The target is the competence protein of Falsibacillus albus.

Target sequence: MYNKREGGGFMEKKPYLVSQNTMALEPIYHEVFRTKIYDVQGIYYSTLTSMELLEAACLERGSDYSGRIKAVRRKLGYLKKTPLMISRHEMIYAFPTKSPEDYDNVWIFHRHIQSFQALRRKVVAVVFANEMTIEVNCSSYTFQTQREKTAQCLCHFSSPPFTKLHSSQKSNPVNT

Starting minibinder: GDDDRREDDEIVARLKDGDGDFPVYFVISDDDDFPSIIEAAAALLPPEEARRFAAYLREYEREERRRR

The predicted pose of the binder on its target:
Amino acid sequence: MYNKREGGGFMEKKPYLVSQNTMALEPIYHEVFRTKIYDVQGIYYSTLTSMELLEAACLERGSDYSGRIKAVRRKLGYLKKTPLMISRHEMIYAFPTKSPEDYDNVWIFHRHIQSFQALRRKVVAVVFANEMTIEVNCSSYTFQTQREKTAQCLCHFSSPPFTKLHSSQKSNPVNT
Amino acid sequence: GDDDRREDDEIVARLKDGDGDFPVYFVISDDDDFPSIIEAAAALLPPEEARRFAAYLREYEREERRRR
Repeated sequence: MYNKREGGGFMEKKPYLVSQNTMALEPIYHEVFRTKIYDVQGIYYSTLTSMELLEAACLERGSDYSGRIKAVRRKLGYLKKTPLMISRHEMIYAFPTKSPEDYDNVWIFHRHIQSFQALRRKVVAVVFANEMTIEVNCSSYTFQTQREKTAQCLCHFSSPPFTKLHSSQKSNPVNT
Repeated sequence: GDDDRREDDEIVARLKDGDGDFPVYFVISDDDDFPSIIEAAAALLPPEEARRFAAYLREYEREERRRR
């Protein structure tokens, strides 16, 4: 009998999948753990890279990471630091703070951002709704721009048709 | 090549009262080298938490051995 007993265990036997509770993915350059995950429920250390986590999340929702990036680029024209649409119906959208290939790029999940402020030149403190705070290596201008691009993705891909009756949103006038 | 099973057998190890005011969890697999995991976690935790985590993993490994 191979029955794994979970009732008395100190460990849960389920994978971490990026979800509506995921707030940020921060790379760590460690022999074993590759990503520090900031989640509403706490801090998760994963042996997967941020890209592996995002790819798994995308595949679980029916298509791969690169296809989703291509769709955002085609529809909205955001060619650099393109926001990622992970789930339209769960409204899970994330943006990179730098190029996804940069060693210190952090993925930020749009719905959880409470506020942000410049700490110093090219460093921003991000406060999430649950009071967790992280520092990211980008200018506050870049962070705000990424946040606005991601809000446009959310409006475009997740909005029902009647939502535009209320959506004269003041967004960055870079469309067209 | 290697048979990568991490996506199928991930285990969330939980430590209450972890990093700051938040619970800390480690996402690991049954196939992972637990001594390496214990050493890695010790670099990420205060000493008392690192000892508790090591104890959890060693107990888990003993329980898995008894089930086989």

All structures and outcomes here are computed predictions, not measurements, and real binding may differ.

## Design 1: Positions 37 and 40

Ile37→Gln/Ala40→His changes two residues in the binder's second helix. Both touch target Phe33, and Ala40 also meets target Val32. In this model, the pair appears to leave the binder worse at binding. No reliable complex emerges, perhaps because polar side chains suit this hydrophobic patch poorly. The starting binder remains the current lead.

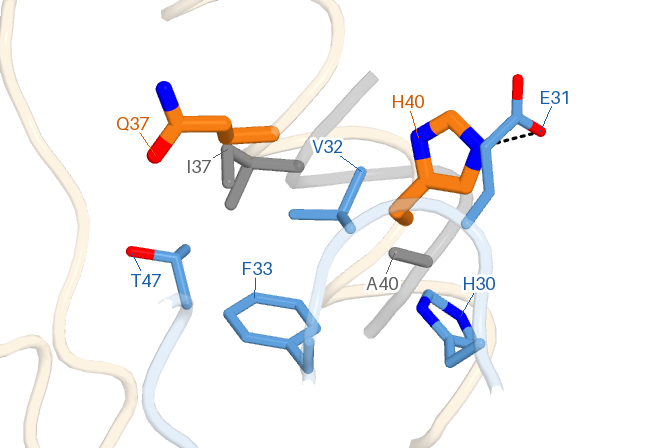
Ala40→His/Ile37→Gln, with old side chains gray, new ones orange, and target residues, including Val32 and Phe33, blue. These views use one predicted model apiece and draw its polar contacts as dashes; the discussion ignores those that don't recur across predictions.

## Design 2: Positions 10, 22, 25 and 60

In Glu10→His/Phe22→Arg/Tyr25→Val/Tyr60→Phe, the old residues touch target Lys14 (faintly), Met132, Tyr44 and Met11, respectively. Binder Tyr25, in the second strand, also forms backbone hydrogen bonds with target Ile43 and Tyr45. The predicted consequence is greatly weakened binding. Placement becomes uncertain; losing aromatic packing at position 25 is one possible cause.

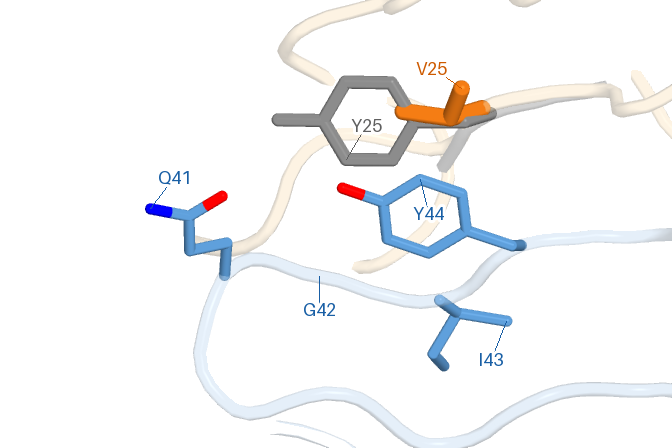
Tyr25→Val beside target Ile43 and Tyr44.

## Design 3: Positions 7, 13, 26 and 43

Glu7→Gln/Ala13→Leu/Phe26→Val/Ala43→Phe replaces the strand residue Phe26, which rests against target Phe33 and Tyr45. Binder Ala43 grazes target His30, and the other two lack steady contacts. If these mutations were made, binding would probably be compromised. The model settles on no clear arrangement. Valine may be too short to reach the target's rings.

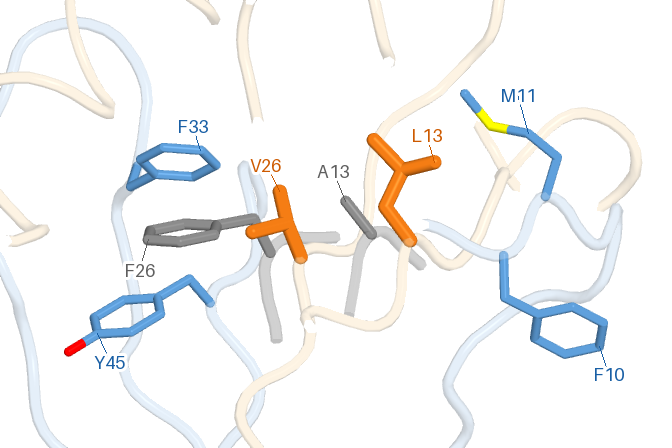
Phe26→Val/Ala13→Leu with target Phe10, Met11, Phe33 and Tyr45.

## Design 4: Positions 24 and 26

Val24→Thr/Phe26→Tyr alters two strand residues that touch target Tyr45, the latter also meeting target Phe33. The modelled binder appears to bind less well. Its contacts are uncertain, but both mutations add hydroxyl groups, which may be costly to bury.

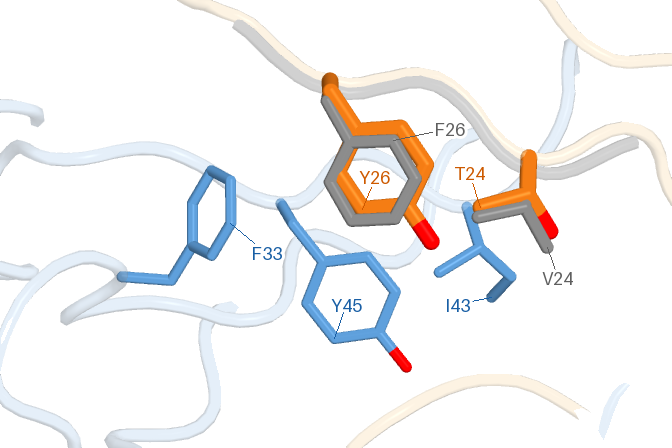
Phe26→Tyr/Val24→Thr near target Phe33, Ile43 and Tyr45.

## Design 5: Positions 10, 11, 25 and 67

Glu10→Arg/Ile11→Val/Tyr25→Ile/Arg67→Lys removes the ring lying against target Tyr44 and the glutamate brushing target Lys14. Binder Ile11 and Arg67 have no steady partners. The expected consequence is weakened binding. No dependable pose results; the lost ring or a positive charge near target Lys14 could contribute.

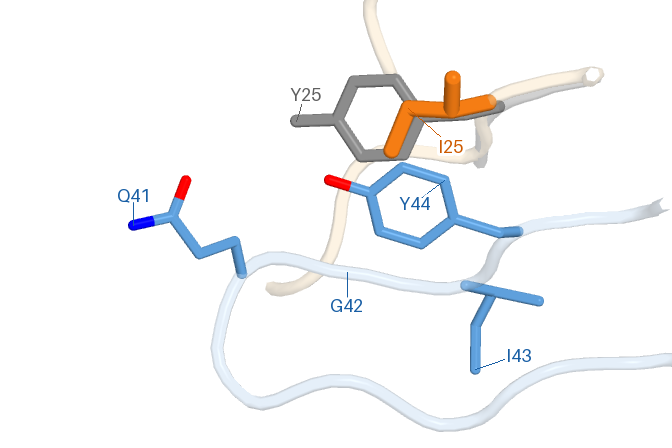
Tyr25→Ile beside target Ile43 and Tyr44.

## Design 6: Positions 23 and 60

Pro23→Asn/Tyr60→Phe changes a loop proline that touches target Gly42 and bonds to the backbone of target Ile43, plus a helix tyrosine against target Met11. With these mutations, binding would probably suffer. The binder cannot be placed reliably. Proline's rigidity may help align the strand that follows.

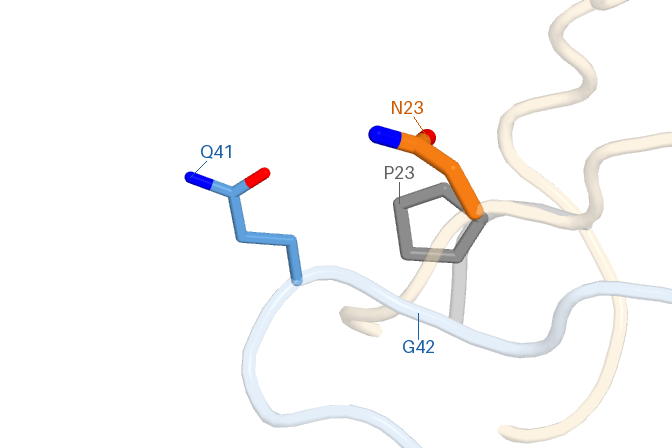
Pro23→Asn near target Gln41 and Gly42.

## Design 7: Positions 11 and 64

Ile11→Val/Glu64→Asp shortens residues in the binder's first strand and third helix, neither in steady contact with the target. In this model, the binder appears worse at binding. Its position is unresolved, and the contacts do not explain the loss.

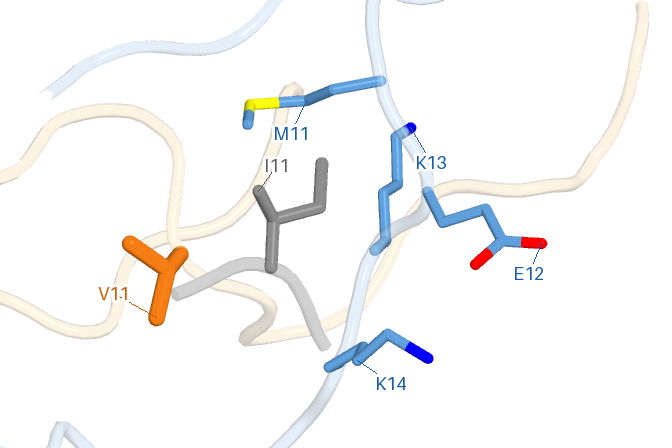
Ile11→Val with target Met11 through Lys14.

## Design 8: Positions 10 and 13

Glu10→Tyr/Ala13→Ile enlarges a loop residue that skims target Lys14 and a strand residue without steady contacts. The computed consequence is roughly preserved binding. The binder shifts: Tyr10 bonds to the backbone of target Lys14 and meets target Pro15 and Leu48, while Ile13 reaches target Met11. Binder Ile28 loses that methionine, possibly offsetting the gains. The starting binder is kept.

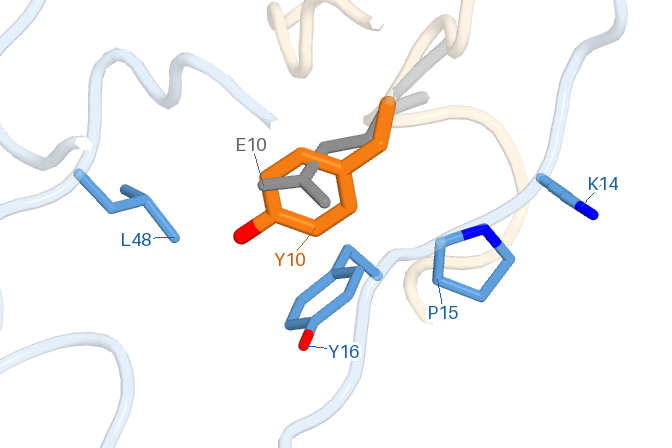
Glu10→Tyr among target Lys14, Pro15, Tyr16 and Leu48.

## Design 9: Positions 10 and 40

Glu10→Met/Ala40→Phe replaces the same glutamate and the alanine facing target Val32 and Phe33. If this pair were introduced, binding would probably improve. In a shifted pose, Phe40 lies against target His30, Phe33 and Tyr45, whereas Met10 only grazes target Phe10 and Met11. Aromatic packing is a plausible reason, although neither mutation is tested alone. This becomes the current lead.

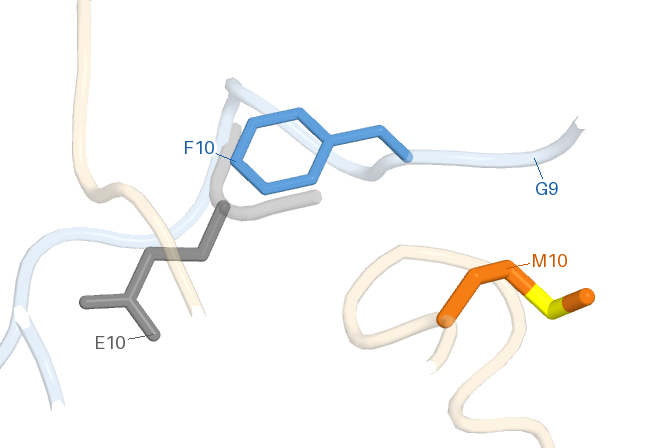
Glu10→Met near target Gly9 and Phe10, with the old binder laid onto the new pose.

## Design 10: Position 26

Phe26→Leu changes only the strand residue against target Phe33 and Tyr45. In this model, it appears to make the binder better at binding. Leucine keeps both partners, the pose adjusts, and binder Met10 gains a backbone hydrogen bond with target Lys14. Leucine may fit more easily than a rigid ring while reaching farther than valine. It is carried forward.

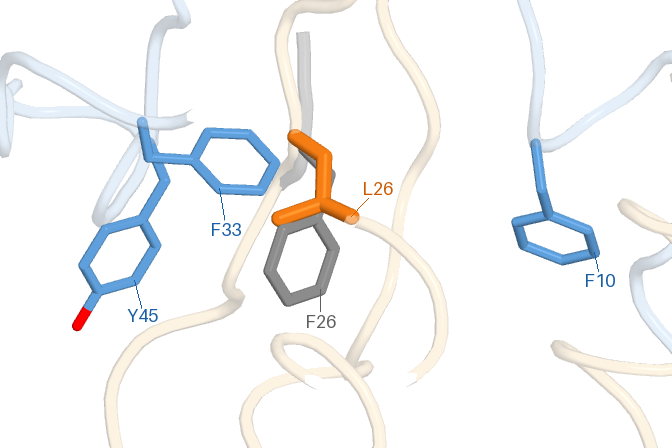
Phe26→Leu with target Phe10, Phe33 and Tyr45.

## Design 11: Positions 28 and 32

Ile28→Val/Asp32→Glu alters a strand residue touching target Phe33 and a loop residue touching target Thr47. The predicted consequence is much weaker binding. Both keep their partners, with Val28 adding target Thr47 and Glu32 adding target Val32, while binder Pro23 loses target Gln41. These contacts do not explain so large a drop.

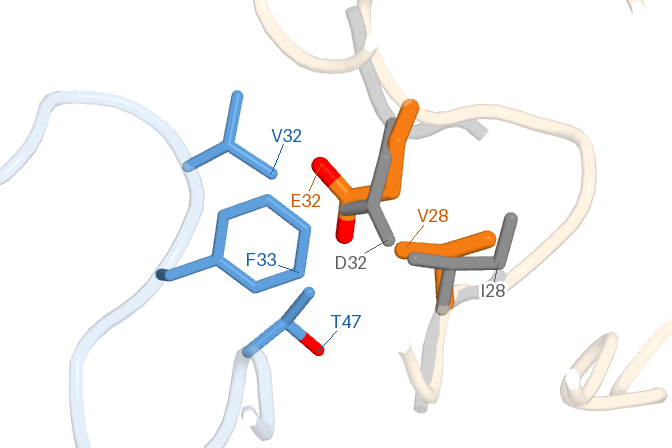
Ile28→Val/Asp32→Glu beside target Val32, Phe33 and Thr47.

## Design 12: Position 27

Val27→Glu replaces a strand residue nestled against target Tyr16, Tyr44 and Ser46, with backbone bonds to target Tyr45 and Thr47. If it were made, binding would probably be impaired. Glutamate hydrogen-bonds to the backbone of target Tyr16 but loses target Tyr44, Ser46 and Thr47. The shifted binder also gives up backbone bonds to target Glu12 and Lys14. A charge seems ill suited to this aromatic site.

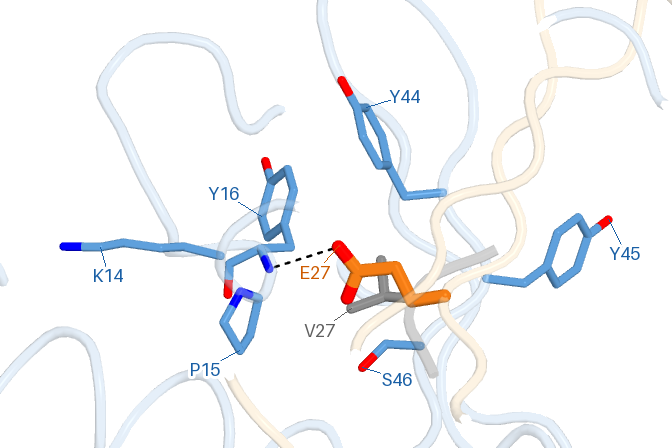
Val27→Glu among target Pro15, Tyr16, Tyr44 and Ser46.

## Design 13: Positions 7, 21 and 36

In Glu7→Val/Asp21→Gly/Ser36→Ala, only the helix serine starts with a steady contact, a hydrogen bond to target Glu31. The modelled binder appears to bind better. Val7, in the first helix, reaches target Leu17 and Ala56, Ala36 meets target Glu31 and Val32, and Gly21 remains unengaged. New hydrophobic packing may outweigh the lost hydrogen bonds, including binder Met10's to target Lys14. This becomes the current lead.

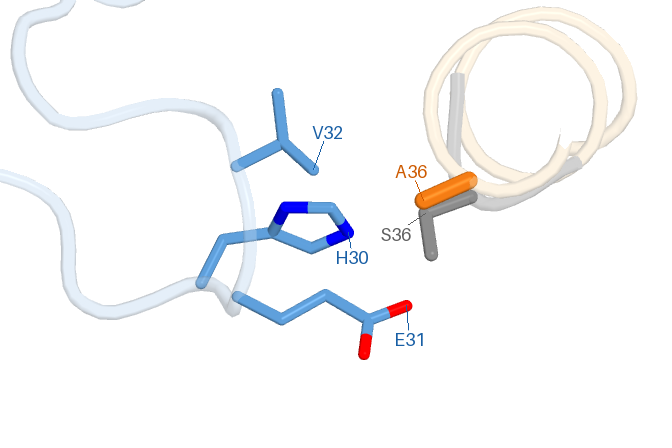
Ser36→Ala beside target His30, Glu31 and Val32.

## Design 14: Positions 6, 22, 26 and 36

Arg6→Gln/Phe22→Gln/Leu26→Lys/Ala36→Val removes an arginine salt-bridged to target Glu52. Binder Phe22 touches target Met132, Leu26 meets target Phe33 and Tyr45, and Ala36 meets target Glu31 and Val32. The expected consequence is severely weakened binding. No convincing complex forms. Burying lysine's charge at position 26 is a likely problem, though it is not isolated.

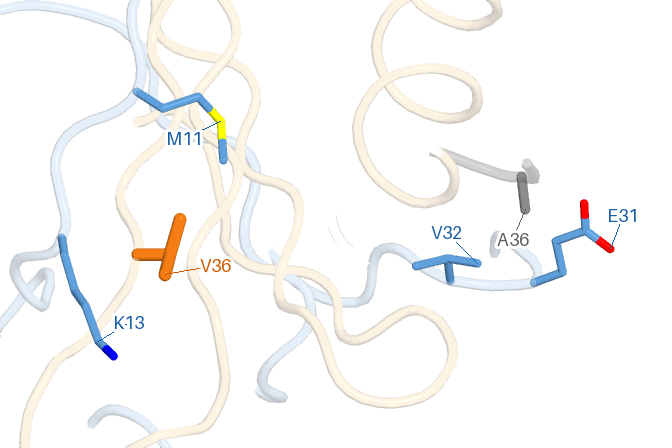
Ala36→Val near target Glu31 and Val32, with the variant laid onto the earlier pose.

## Design 15: Positions 3, 22, 23 and 36

Asp3→Met/Phe22→Tyr/Pro23→Thr/Ala36→Asn changes an unengaged aspartate, the loop pair touching target Met132, Gln41 and Ile43, and the alanine against target Glu31 and Val32. With these mutations, binding would probably be badly compromised. The binder's placement is unclear. Both proline replacements accompany losses, as do both enlargements of Ala36, hinting at a need for loop rigidity and a close helix fit.

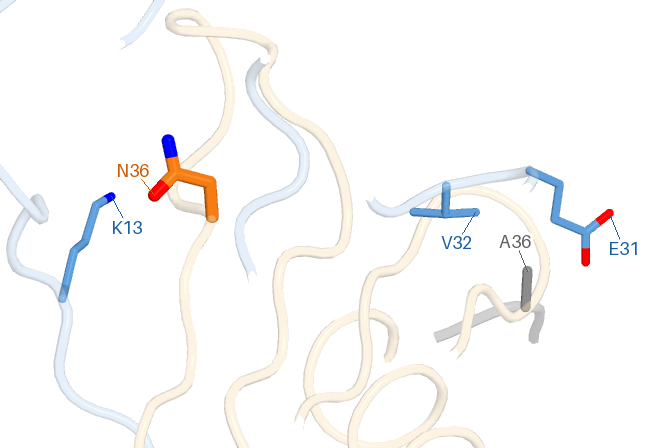
Ala36→Asn near target Glu31 and Val32, with the variant laid onto the earlier pose.

## Design 16: Positions 6, 13, 22 and 28

In Arg6→Val/Ala13→Phe/Phe22→Arg/Ile28→Val, the old residues respectively pair with target Glu52, graze target Phe10 and Met11, touch target Met132 and touch target Phe33. In this model, the set appears to improve binding, and it becomes the current lead.

Val6 meets target Leu48 and Phe13 settles against target Phe10 and Met11, plausibly repaying the lost salt bridge. Arg22 retains target Met132, and Val28 adds target Thr47. Since these last two mutations are tolerated here, the losses in designs 2 and 11 may stem from their companions.

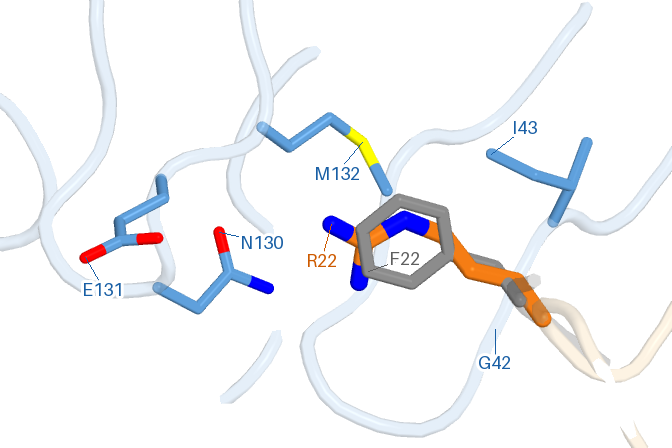
Phe22→Arg near target Gly42, Ile43 and Met132.

## Design 17: Positions 27, 32 and 33

Val27→Ile/Asp32→Val/Asp33→Asn alters the valine against target Tyr16, Tyr44 and Ser46, an aspartate hydrogen-bonded to target Thr47, and another near the like-charged target Glu31. The computed consequence is weakened binding. Ile27 keeps valine's contacts and Asn33 removes the repulsion, but Val32 loses the hydrogen bond, which may matter more.

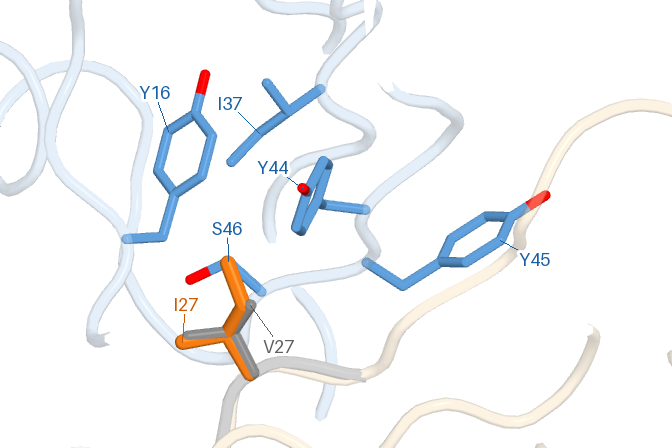
Val27→Ile among target Tyr16, Tyr44 and Ser46.

## Design 18: Positions 7, 13, 32 and 44

Val7→Thr/Phe13→Ile/Asp32→Ile/Leu44→Ile changes residues covering, in order, the target's Leu17 and Ala56, Phe10 and Met11, Val32 and Thr47, and Tyr45. If these mutations were made, binding would probably fall sharply. Ile44 keeps its partner, but Thr7 makes only glancing contacts, Ile13 loses target Phe10, and Ile32 loses the hydrogen bond to target Thr47. Several patches probably loosen together.

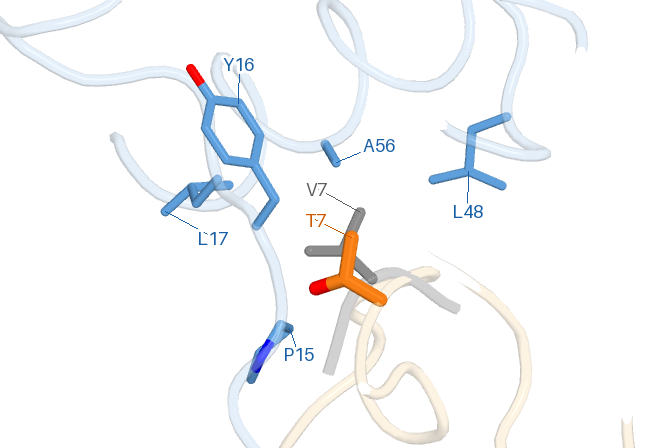
Val7→Thr near target Leu17, Leu48 and Ala56.

## What the target wants

Design 16 is the best overall, predicted to bind far better than the starting binder and modelled with a confident interface.

Final sequence: GDDDRVVDDMIVFRLKDGDGGRPVYLVVSDDDDFPAIIEFAAALLPPEEARRFAAYLREYEREERRRR

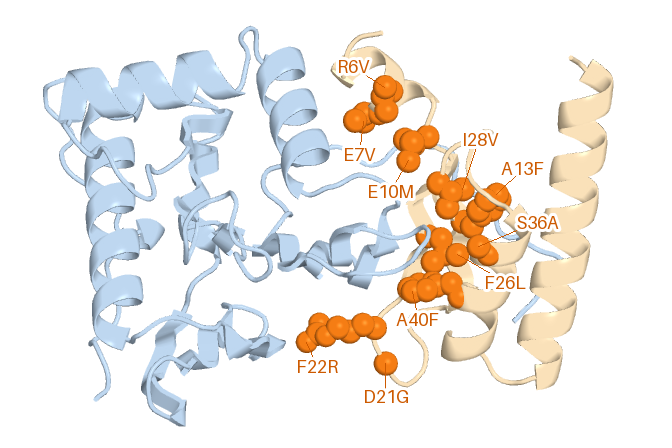
The final complex, with the target pale blue, the binder pale orange and side chains that differ from the start as orange spheres.

The predictions favor backbone pairing along two stretches: binder residues 23, 25 and 27 with target Ile43, Tyr45 and Thr47, and binder residues 12 and 14 with target Glu12 and Phe10. Against target Phe33 and Tyr45, they favor hydrophobic side chains at binder positions 24, 28, 37 and 44, leucine at 26 and an aromatic ring at 40. Binder Tyr25 and Val27 cover target Tyr44.

Around this core, the preferred binder has valines at 6 and 7 facing target Leu48 and Leu17, and phenylalanine at 13 against target Phe10 and Met11. It also has a rigid Pro23, a small Ala36, and Asp32 bonded to target Thr47; every design replacing that aspartate is predicted to bind worse.

The predictions discourage charge at binder positions 26 and 27, polar groups against the target's aromatic patch, and loss of the ring at 25. Only the preferences for leucine over phenylalanine at 26 and valine over glutamate at 27 rest on single mutations; the rest are inferred from contacts and combined changes.